# Reading a nanobody interface on a Fido domain

A tryptophan sits on a helix in the target site of this Fido domain-containing protein, with hydrophobic side chains, histidines and acidic residues for company. What should a nanobody offer such a surface? Every structure and outcome here is a computer prediction of binding, and none has been measured.

Target sequence: MIIRLTCEAVIAINESVTGPDHGLDSRDLLESAVGEPFQTWGGDDFHPTLVEKAAVLLRGIASNHPFRDGNKRTSWLSCVNFLALNESPLDRAKIDPILAGHMVLNVVKGEISYQDVAVWLAEHLQ

Starting nanobody: EVQLVESGGGLVQAGGSLRLFCAASGFTIKNGIMAWLRQAPGKRREWVATILGEDVTEYADSVKDRFTISRDNAKNTVSLQMNSLKPEDTAIYFCARKVLRRRGGIPEVYYYWGQGTQVTVSS

The predicted pose of the binder on its target:
């Protein structure tokens, strides 16, 4: 069973990266992003693997832009924490934070797909 | 049909440079993860470099700062610029497309391979 990251957990992550400038502009956009990884169709999972769910979560937060600031950093850290919560943590020693930021930007721009992100995540798990 | 064709291999002296090319057909490289791998005689295939999106590149420690992976979306090609070549770089170099495959819900990275191009670095 895959454990979900709550909206409140994502809000806490955003607060940690933005500090006193934190702010949630739209709870509806946040709920949409947090819920998307777990969408089903007639009981069938749209995103059946853990790494696909993590990639969809990352894209959703970064693209929906629910926060005043820090949406890209929040999307990345939410992905990291989601994988860790599900006993499949990323090997952070192998990951350049600047590269991760570029990956998030490329996802938002549509230069890479969430499936491509999922492949990348699978190769960077501990 | 997905097809990858490597070219640009050859014989080069140690310290020299060589540029490999990979022509892709049957898919658009803009929308995929592309990689270079290599296989020396008697050894298993090892990862060399990966390119994702416009500027997300990763390199094996053994080639970092000497090799550069790049892509040309207009020509649907990936290239590998190899500088400061050493005899241990001698291998068949393969272009690959990486995709996620599911096996009972368990993610597995799968590779579509080219035929390879031989690079030989002499002392």
């Amino acid at each position: 069973m895959i454990i979900r990251l709550t909206c409140e957990a994502v809000i806490a992550i955003n607060e940690s990266v933005t500090g006193p400038d934190h702010g949630l502009d739209s709870r509806d956009l946040l709920e949409s992003a947090v819920g998307e990884p777990f969408q089903t169709w007639g009981g069938d999972d749209f995103h059946p693997t853990l790494v696909e769910k993590a990639a969809v979560l990352l894209r959703g937060i970064a693209s929906n832009h629910p926060f005043r600031d820090g949406n890209k950093r929040t999307s990345w850290l939410s992905c990291v924490n989601f994988l860790a919560l599900n006993e499949s943590p990323l090997d952070r020693a192998k990951i350049d934070p600047i590269l991760a930021g570029h990956m998030v930007l490329n996802v938002v721009k549509g230069e890479i797909s969430y499936q491509d992100v999922a492949v990348w995540l699978a190769e960077h798990l501990q | 049909e997905v097809q990858l064709v490597e070219s640009g291999g050859g014989l080069v002296q140690a310290g020299g440079s060589l540029r490999l090319f990979c022509a892709a057909s049957g898919f658009t490289i803009k929308n995929g993860i592309m990689a270079w791998l290599r296989q020396a005689p008697g050894k298993r295939r090892e990862w060399v470099a990966t390119i994702l999106g416009e500027d997300v590149t990763e390199y094996a420690d053994s080639v970092k700062d000497r090799f550069t992976i790049s892509r040309d979306n207009a020509k649907n090609t990936v290239s590998l610029q190899m500088n400061s070549l050493k005899p241990e770089d001698t291998a068949i170099y393969f272009c690959a497309r990486k995709v996620l495959r599911r096996r009972g819900g368990i993610p597995e990275v799968y590779y579509y391979w080219g035929q390879g191009t031989q690079v030989t670095v002499s002392s």

Residues are numbered sequentially along each chain, not by an antibody scheme. The tryptophan is target W120, which the nanobody meets with CDR2. CDR1 lies against target D116 and V119, while CDR3 stretches from target E123 to P48.

## CDR2 and the helix around target H102

Binder D55 hydrogen-bonds to target H102 and N106 and rests against the histidine, so what happens with D55F? The variant is predicted to bind more weakly, and it has no reliable pose. A phenyl ring cannot make those hydrogen bonds, which is probably part of the cost.

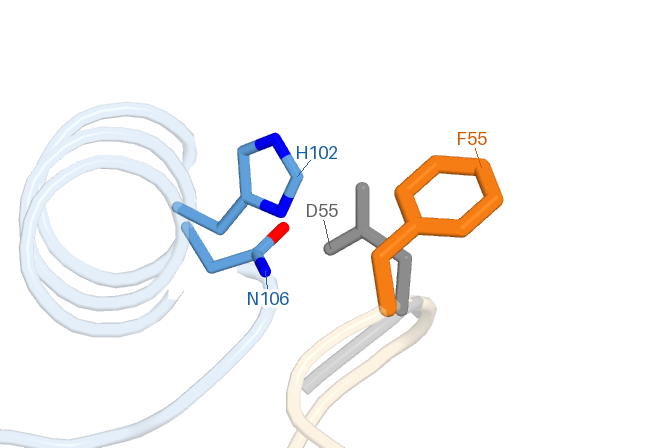
D55F beside target H102 and N106, with the old side chain in gray, the new one in orange and target residues in blue. In every panel, a dashed line is a polar contact in that particular model; the text counts only contacts that most of the models share.

What about V56W+P107T, where the valine nestles among target L99, H102 and M103, and the CDR3 proline lies on target T49? Predicted binding is greatly reduced, with no dependable placement of the nanobody. Tryptophan may be too large for the space, though removing the proline could also loosen CDR3.

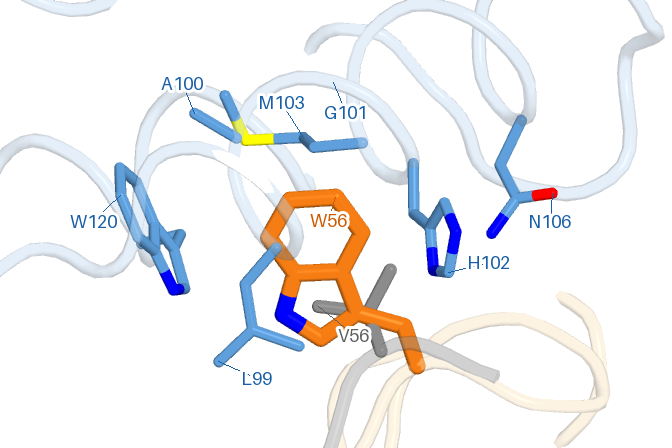
V56W among target L99, H102, M103, N106 and W120.

## The loops around target D116

In CDR1, G32 only grazes target D116. How does G32K fare? It is computed to be unfavorable, and the starting design remains the incumbent. No trustworthy pose shows where the lysine goes, but a positive charge near an aspartate evidently guarantees nothing.

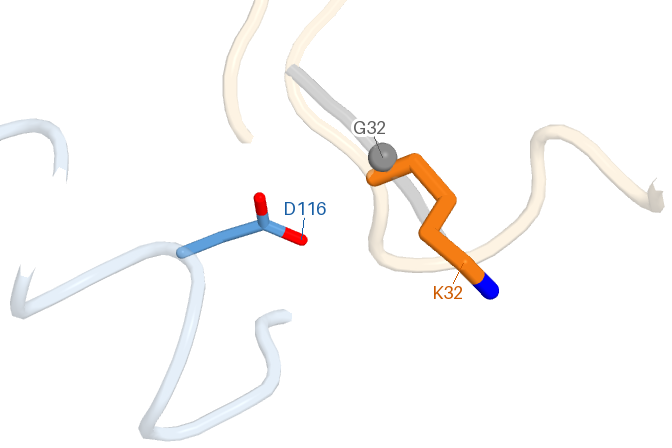
G32K next to target D116.

Binder I33 rests on target D116 and V119, while I106 in CDR3 has no lasting contact. What follows from I33L+I106V? The pair is predicted to stabilize the complex and becomes the incumbent. L33 lies against target V119 and W120, and V106 remains unengaged. Binder L100 gains target V51, although binder V56 and E58 leave target L99, and binder R102 loses its salt bridge to target E52. Leucine branches farther from the backbone and may reach the tryptophan more easily, but neither edit is tested alone.

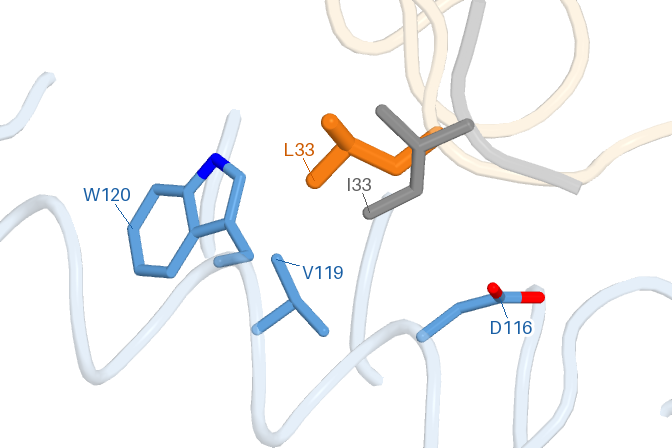
I33L with target D116, V119 and W120.

Binder L52 sits among target M103, I112, D116 and W120, and binder D55 touches target H102 while hydrogen-bonding to N106. What does L52I+D55I do? It is expected to hurt badly, and no convincing pose emerges. Branching beside the backbone may spoil the fit at 52, while position 55 again loses its polar group.

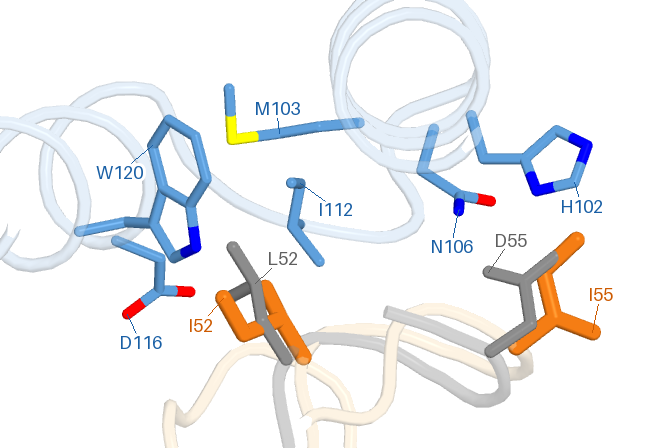
L52I+D55I with target H102, M103, N106, I112, D116 and W120.

And G53R+L100H, which replaces a CDR2 glycine brushing target I112 and a CDR3 leucine lying on target V51 and E52? This variant is predicted to bind far more weakly. Its placement is too uncertain to read, but crowding at 53 and lost hydrophobic contact at 100 are both plausible.

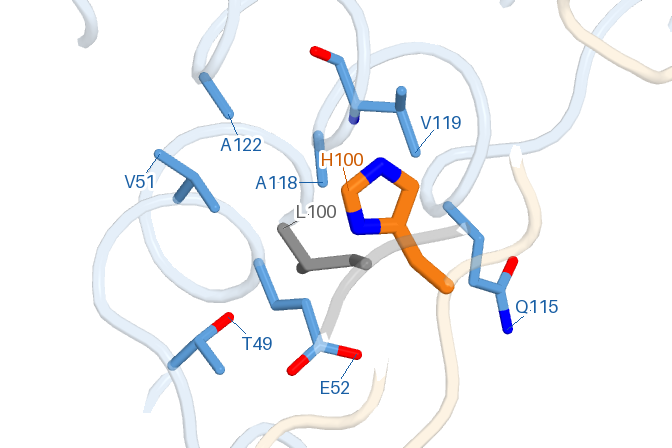
L100H laid onto the earlier design's pose, near target V51, E52, A118 and V119.

Binder N31 leans on target E111 and hydrogen-bonds to its backbone, and binder G32 still skims target D116. What should we expect of N31G+G32K? Predicted binding is improved, and both edits are carried forward. G31 lightly touches target E111, I112 and D116, and K32 merely grazes D116. The gains lie elsewhere: target D116 takes a hydrogen bond from the binder's L33 backbone and a salt bridge from binder R97, while binder L100 reaches target A118.

Glycine may let the loop settle differently. Recall that G32K alone is computed to be unfavorable in the starting design. Both its neighbors have since changed, so its effect may depend on context.

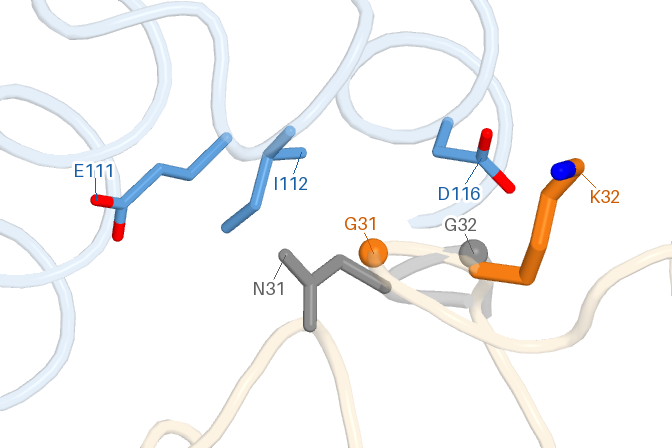
N31G+G32K near target E111, I112 and D116.

## Along CDR2 and across to CDR3

Binder E54 has no regular partner, whereas V56 contacts target H102 and M103. How does the conservative pair E54D+V56I turn out? It is predicted to destabilize the complex. Yet I56 adds target L99 and N106, binder E58 regains target L99, and binder K30 forms a salt bridge with target E111. These added contacts do not explain the result.

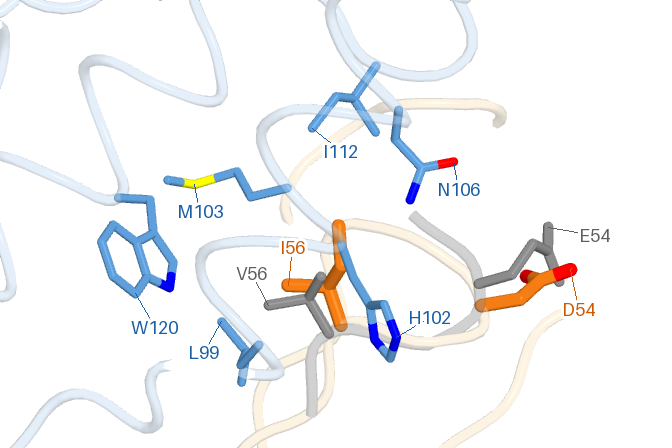
E54D+V56I with target L99, H102, M103 and N106.

What of G53N+T57A, at binder positions that just brush target I112 and L99, respectively? Predicted binding is reduced. N53 lies on target I112 and hydrogen-bonds to target N106, but binder D55 loses its own bond to N106. Binder V56 and E58 both pick up target L99. The asparagine may simply displace a more useful partner, though the alanine could contribute.

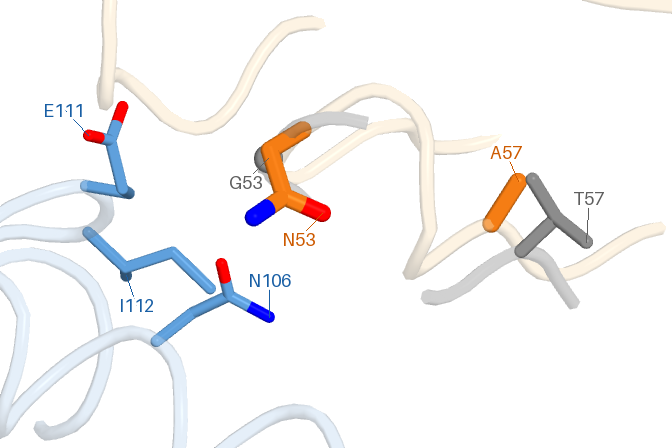
G53N+T57A with target N106, E111 and I112.

Binder E58 rests on target W120 and hydrogen-bonds to it and to H124, while binder R97 pairs with target D116. Where does E58Y+R97N lead? It is computed to be strongly unfavorable, leaving no credible pose. A carboxylate can accept hydrogen bonds from two rings at once, an arrangement tyrosine probably cannot copy here. The shorter, neutral residue at 97 may add to the cost.

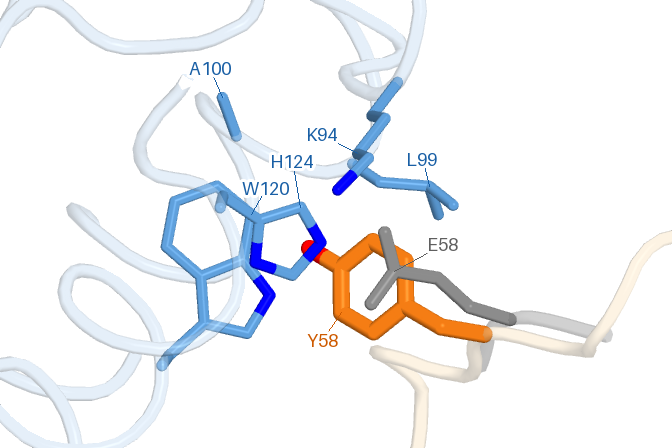
E58Y near target K94, L99, W120 and H124.

Binder T57 makes only glancing contact with target L99, so what does T57I do? It is predicted to bind more tightly and joins the incumbent. I57 still only grazes that leucine, while binder E58 now lies against it. That contact also appears in rejected variants, so the reason is unclear.

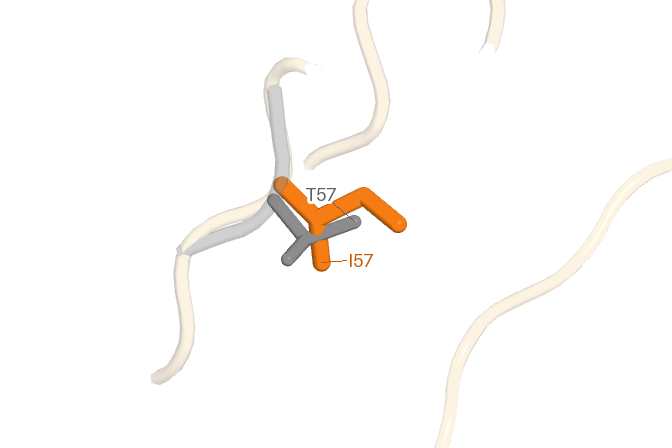
T57I, with no target residue close enough to be drawn.

What if I57E+R97Y replaces both that lightly touching isoleucine and the arginine paired with target D116? Predicted binding is essentially unchanged, and the incumbent stays. E57 still skims target L99, and Y97 finds no steady partner. Gone are the salt bridge, the binder L33 backbone bond to target D116 and the binder E58 contact with target L99. A hydrogen bond gained between binder Y111 and target E123 may compensate. The R97 salt bridge therefore looks dispensable, at least in this combination.

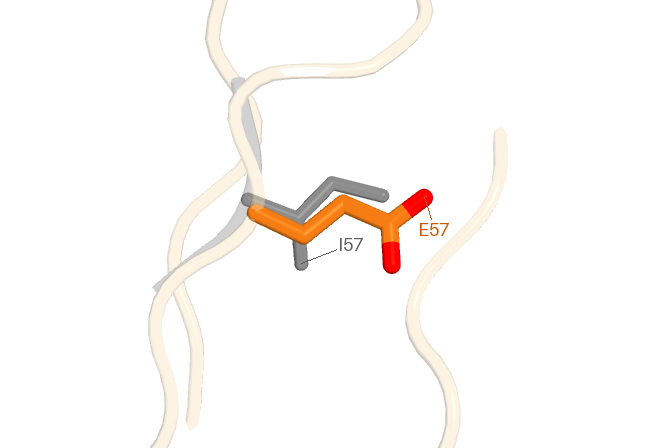
I57E, with no target residue within drawing range.

In CDR3, binder V99 scarcely reaches target V119. How does V99T compare? It is computed to be about neutral and is not kept. Threonine makes the same faint contact, and binder P107 gains target V51. Similar size and branching probably make the exchange easy.

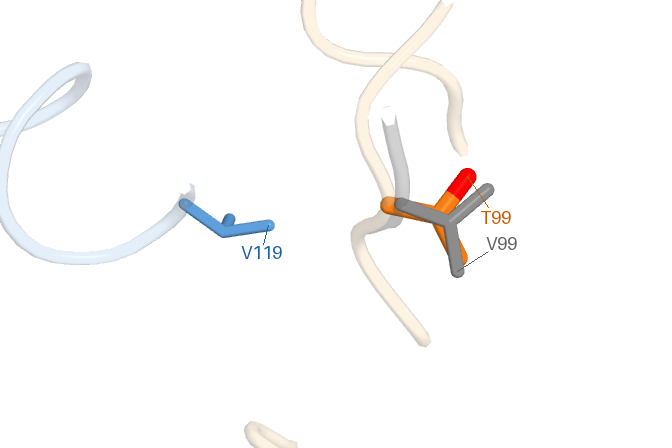
V99T beside target V119.

## Around target W120 and V119

Binder L52 is still surrounded by target M103, I112, D116 and W120, and binder K98 forms a salt bridge with target E123. What comes of L52R+K98R? The pair is predicted to destabilize the complex severely, and no clear pose remains. Burying a long, charged side chain at 52 seems the likelier problem, since K98R preserves its charge, but the edits are not separated.

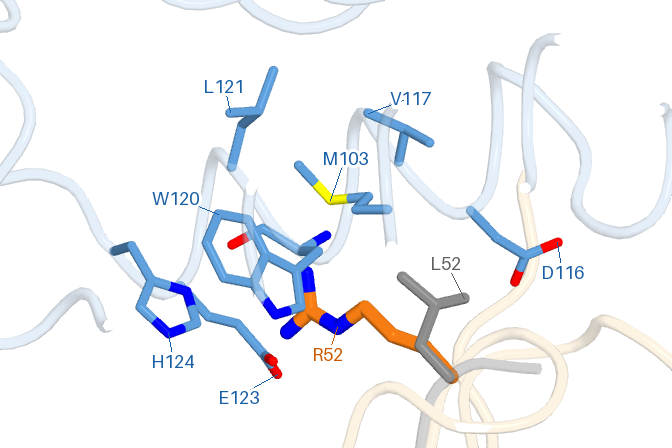
L52R laid onto the earlier design's pose, among target M103, D116, V117 and W120.

With binder E54 making no sustained target contact, what is the effect of E54S? It is expected to hurt. Serine has no partner either, and binder V56 gains target L99, so the contacts offer no explanation. Both variants that shorten residue 54 reduce predicted binding, which might reflect an indirect role in the loop.

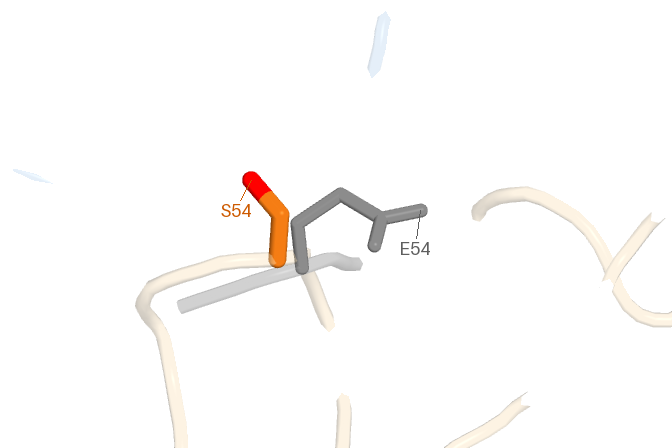
E54S, with no target residue near enough to show.

Binder E58 now lies on target L99 and W120 and hydrogen-bonds to W120 and H124, while binder V99 grazes target V119. How about E58K+V99G? Predicted binding is sharply reduced, and the nanobody cannot be placed reliably. Lysine cannot accept hydrogen bonds as glutamate does, and glycine may also make CDR3 too flexible.

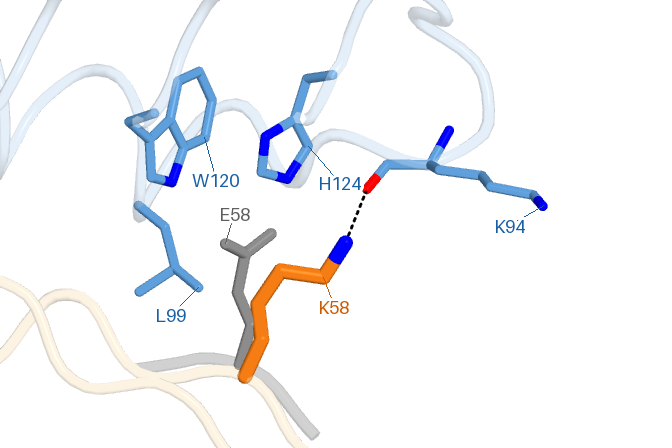
E58K with target K94, L99, W120 and H124.

What happens with G31R+E58M, which changes the same glutamate along with the glycine skimming target E111, I112, S113 and D116? This variant is predicted to bind much more weakly, without a well-defined pose. Methionine has similar reach but no carboxylate, and arginine may crowd CDR1. Every replacement of E58 accompanies a large predicted loss, which implicates it, although each comes with a second edit.

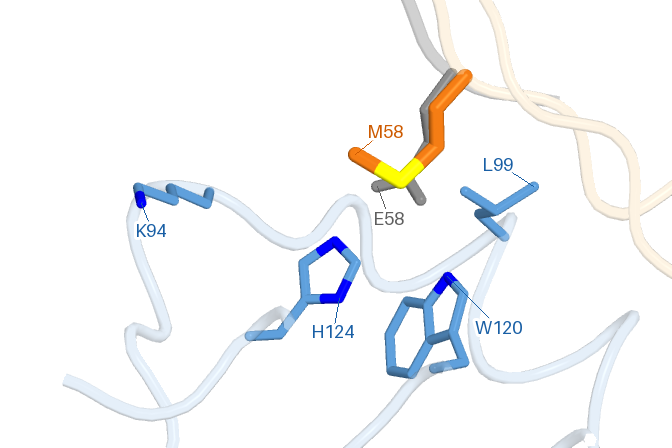
E58M with target K94, L99, W120 and H124.

Binder L100 lies across target E52, A118 and V119, and neighboring binder V99 just touches V119. What does V99W+L100R bring? It is computed to be highly unfavorable, and its contacts cannot be read with confidence. Arginine might in principle pair with target E52, but it probably suits the alanine and valine poorly, and tryptophan may be too bulky at 99.

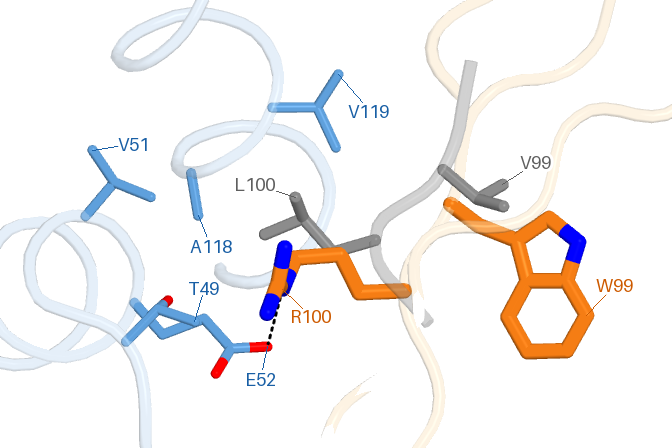
V99W+L100R near target T49, V51, E52, A118 and V119.

## The whole interface

The best design carries N31G+G32K+I33L+T57I+I106V. It is predicted to bind far more tightly than the starting nanobody, with moderate confidence in the modelled interface.

Final nanobody: EVQLVESGGGLVQAGGSLRLFCAASGFTIKGKLMAWLRQAPGKRREWVATILGEDVIEYADSVKDRFTISRDNAKNTVSLQMNSLKPEDTAIYFCARKVLRRRGGVPEVYYYWGQGTQVTVSS

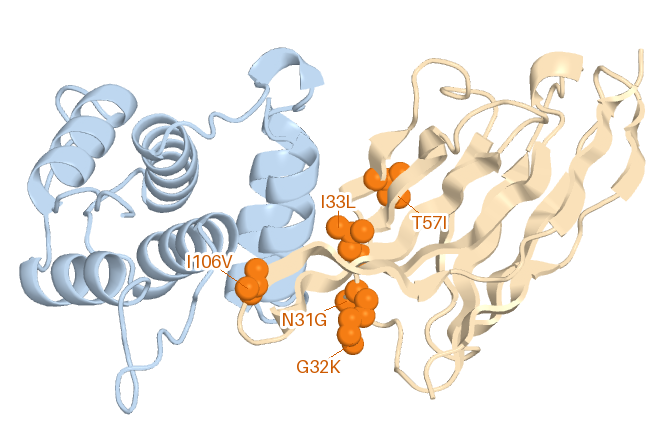
The final complex, with the target in pale blue, the binder in pale orange and side chains that differ from the start as orange spheres.

So what does this target want? The predictions favor a hydrophobic center of moderately sized side chains: binder L33 and L52 against target W120, binder V56 on target H102 and M103, and binder L100 over target A118 and V119. Around it they favor well-placed carboxylates, with binder D55 meeting target N106 and binder E58 bridging target W120 and H124. Binder K98 and R97 supply positive partners for target E123 and D116, though the arginine appears replaceable.

At the edges, the predictions favor binder G31 and K32 together beside L33, isoleucine over threonine at 57, and keeping E54. They disfavor hydrophobic replacements at 55 and variants that lose the glutamate at 58 or put bulky or charged residues into the hydrophobic center, although much of that evidence comes from paired edits. Extra contacts alone are a poor guide to tighter predicted binding.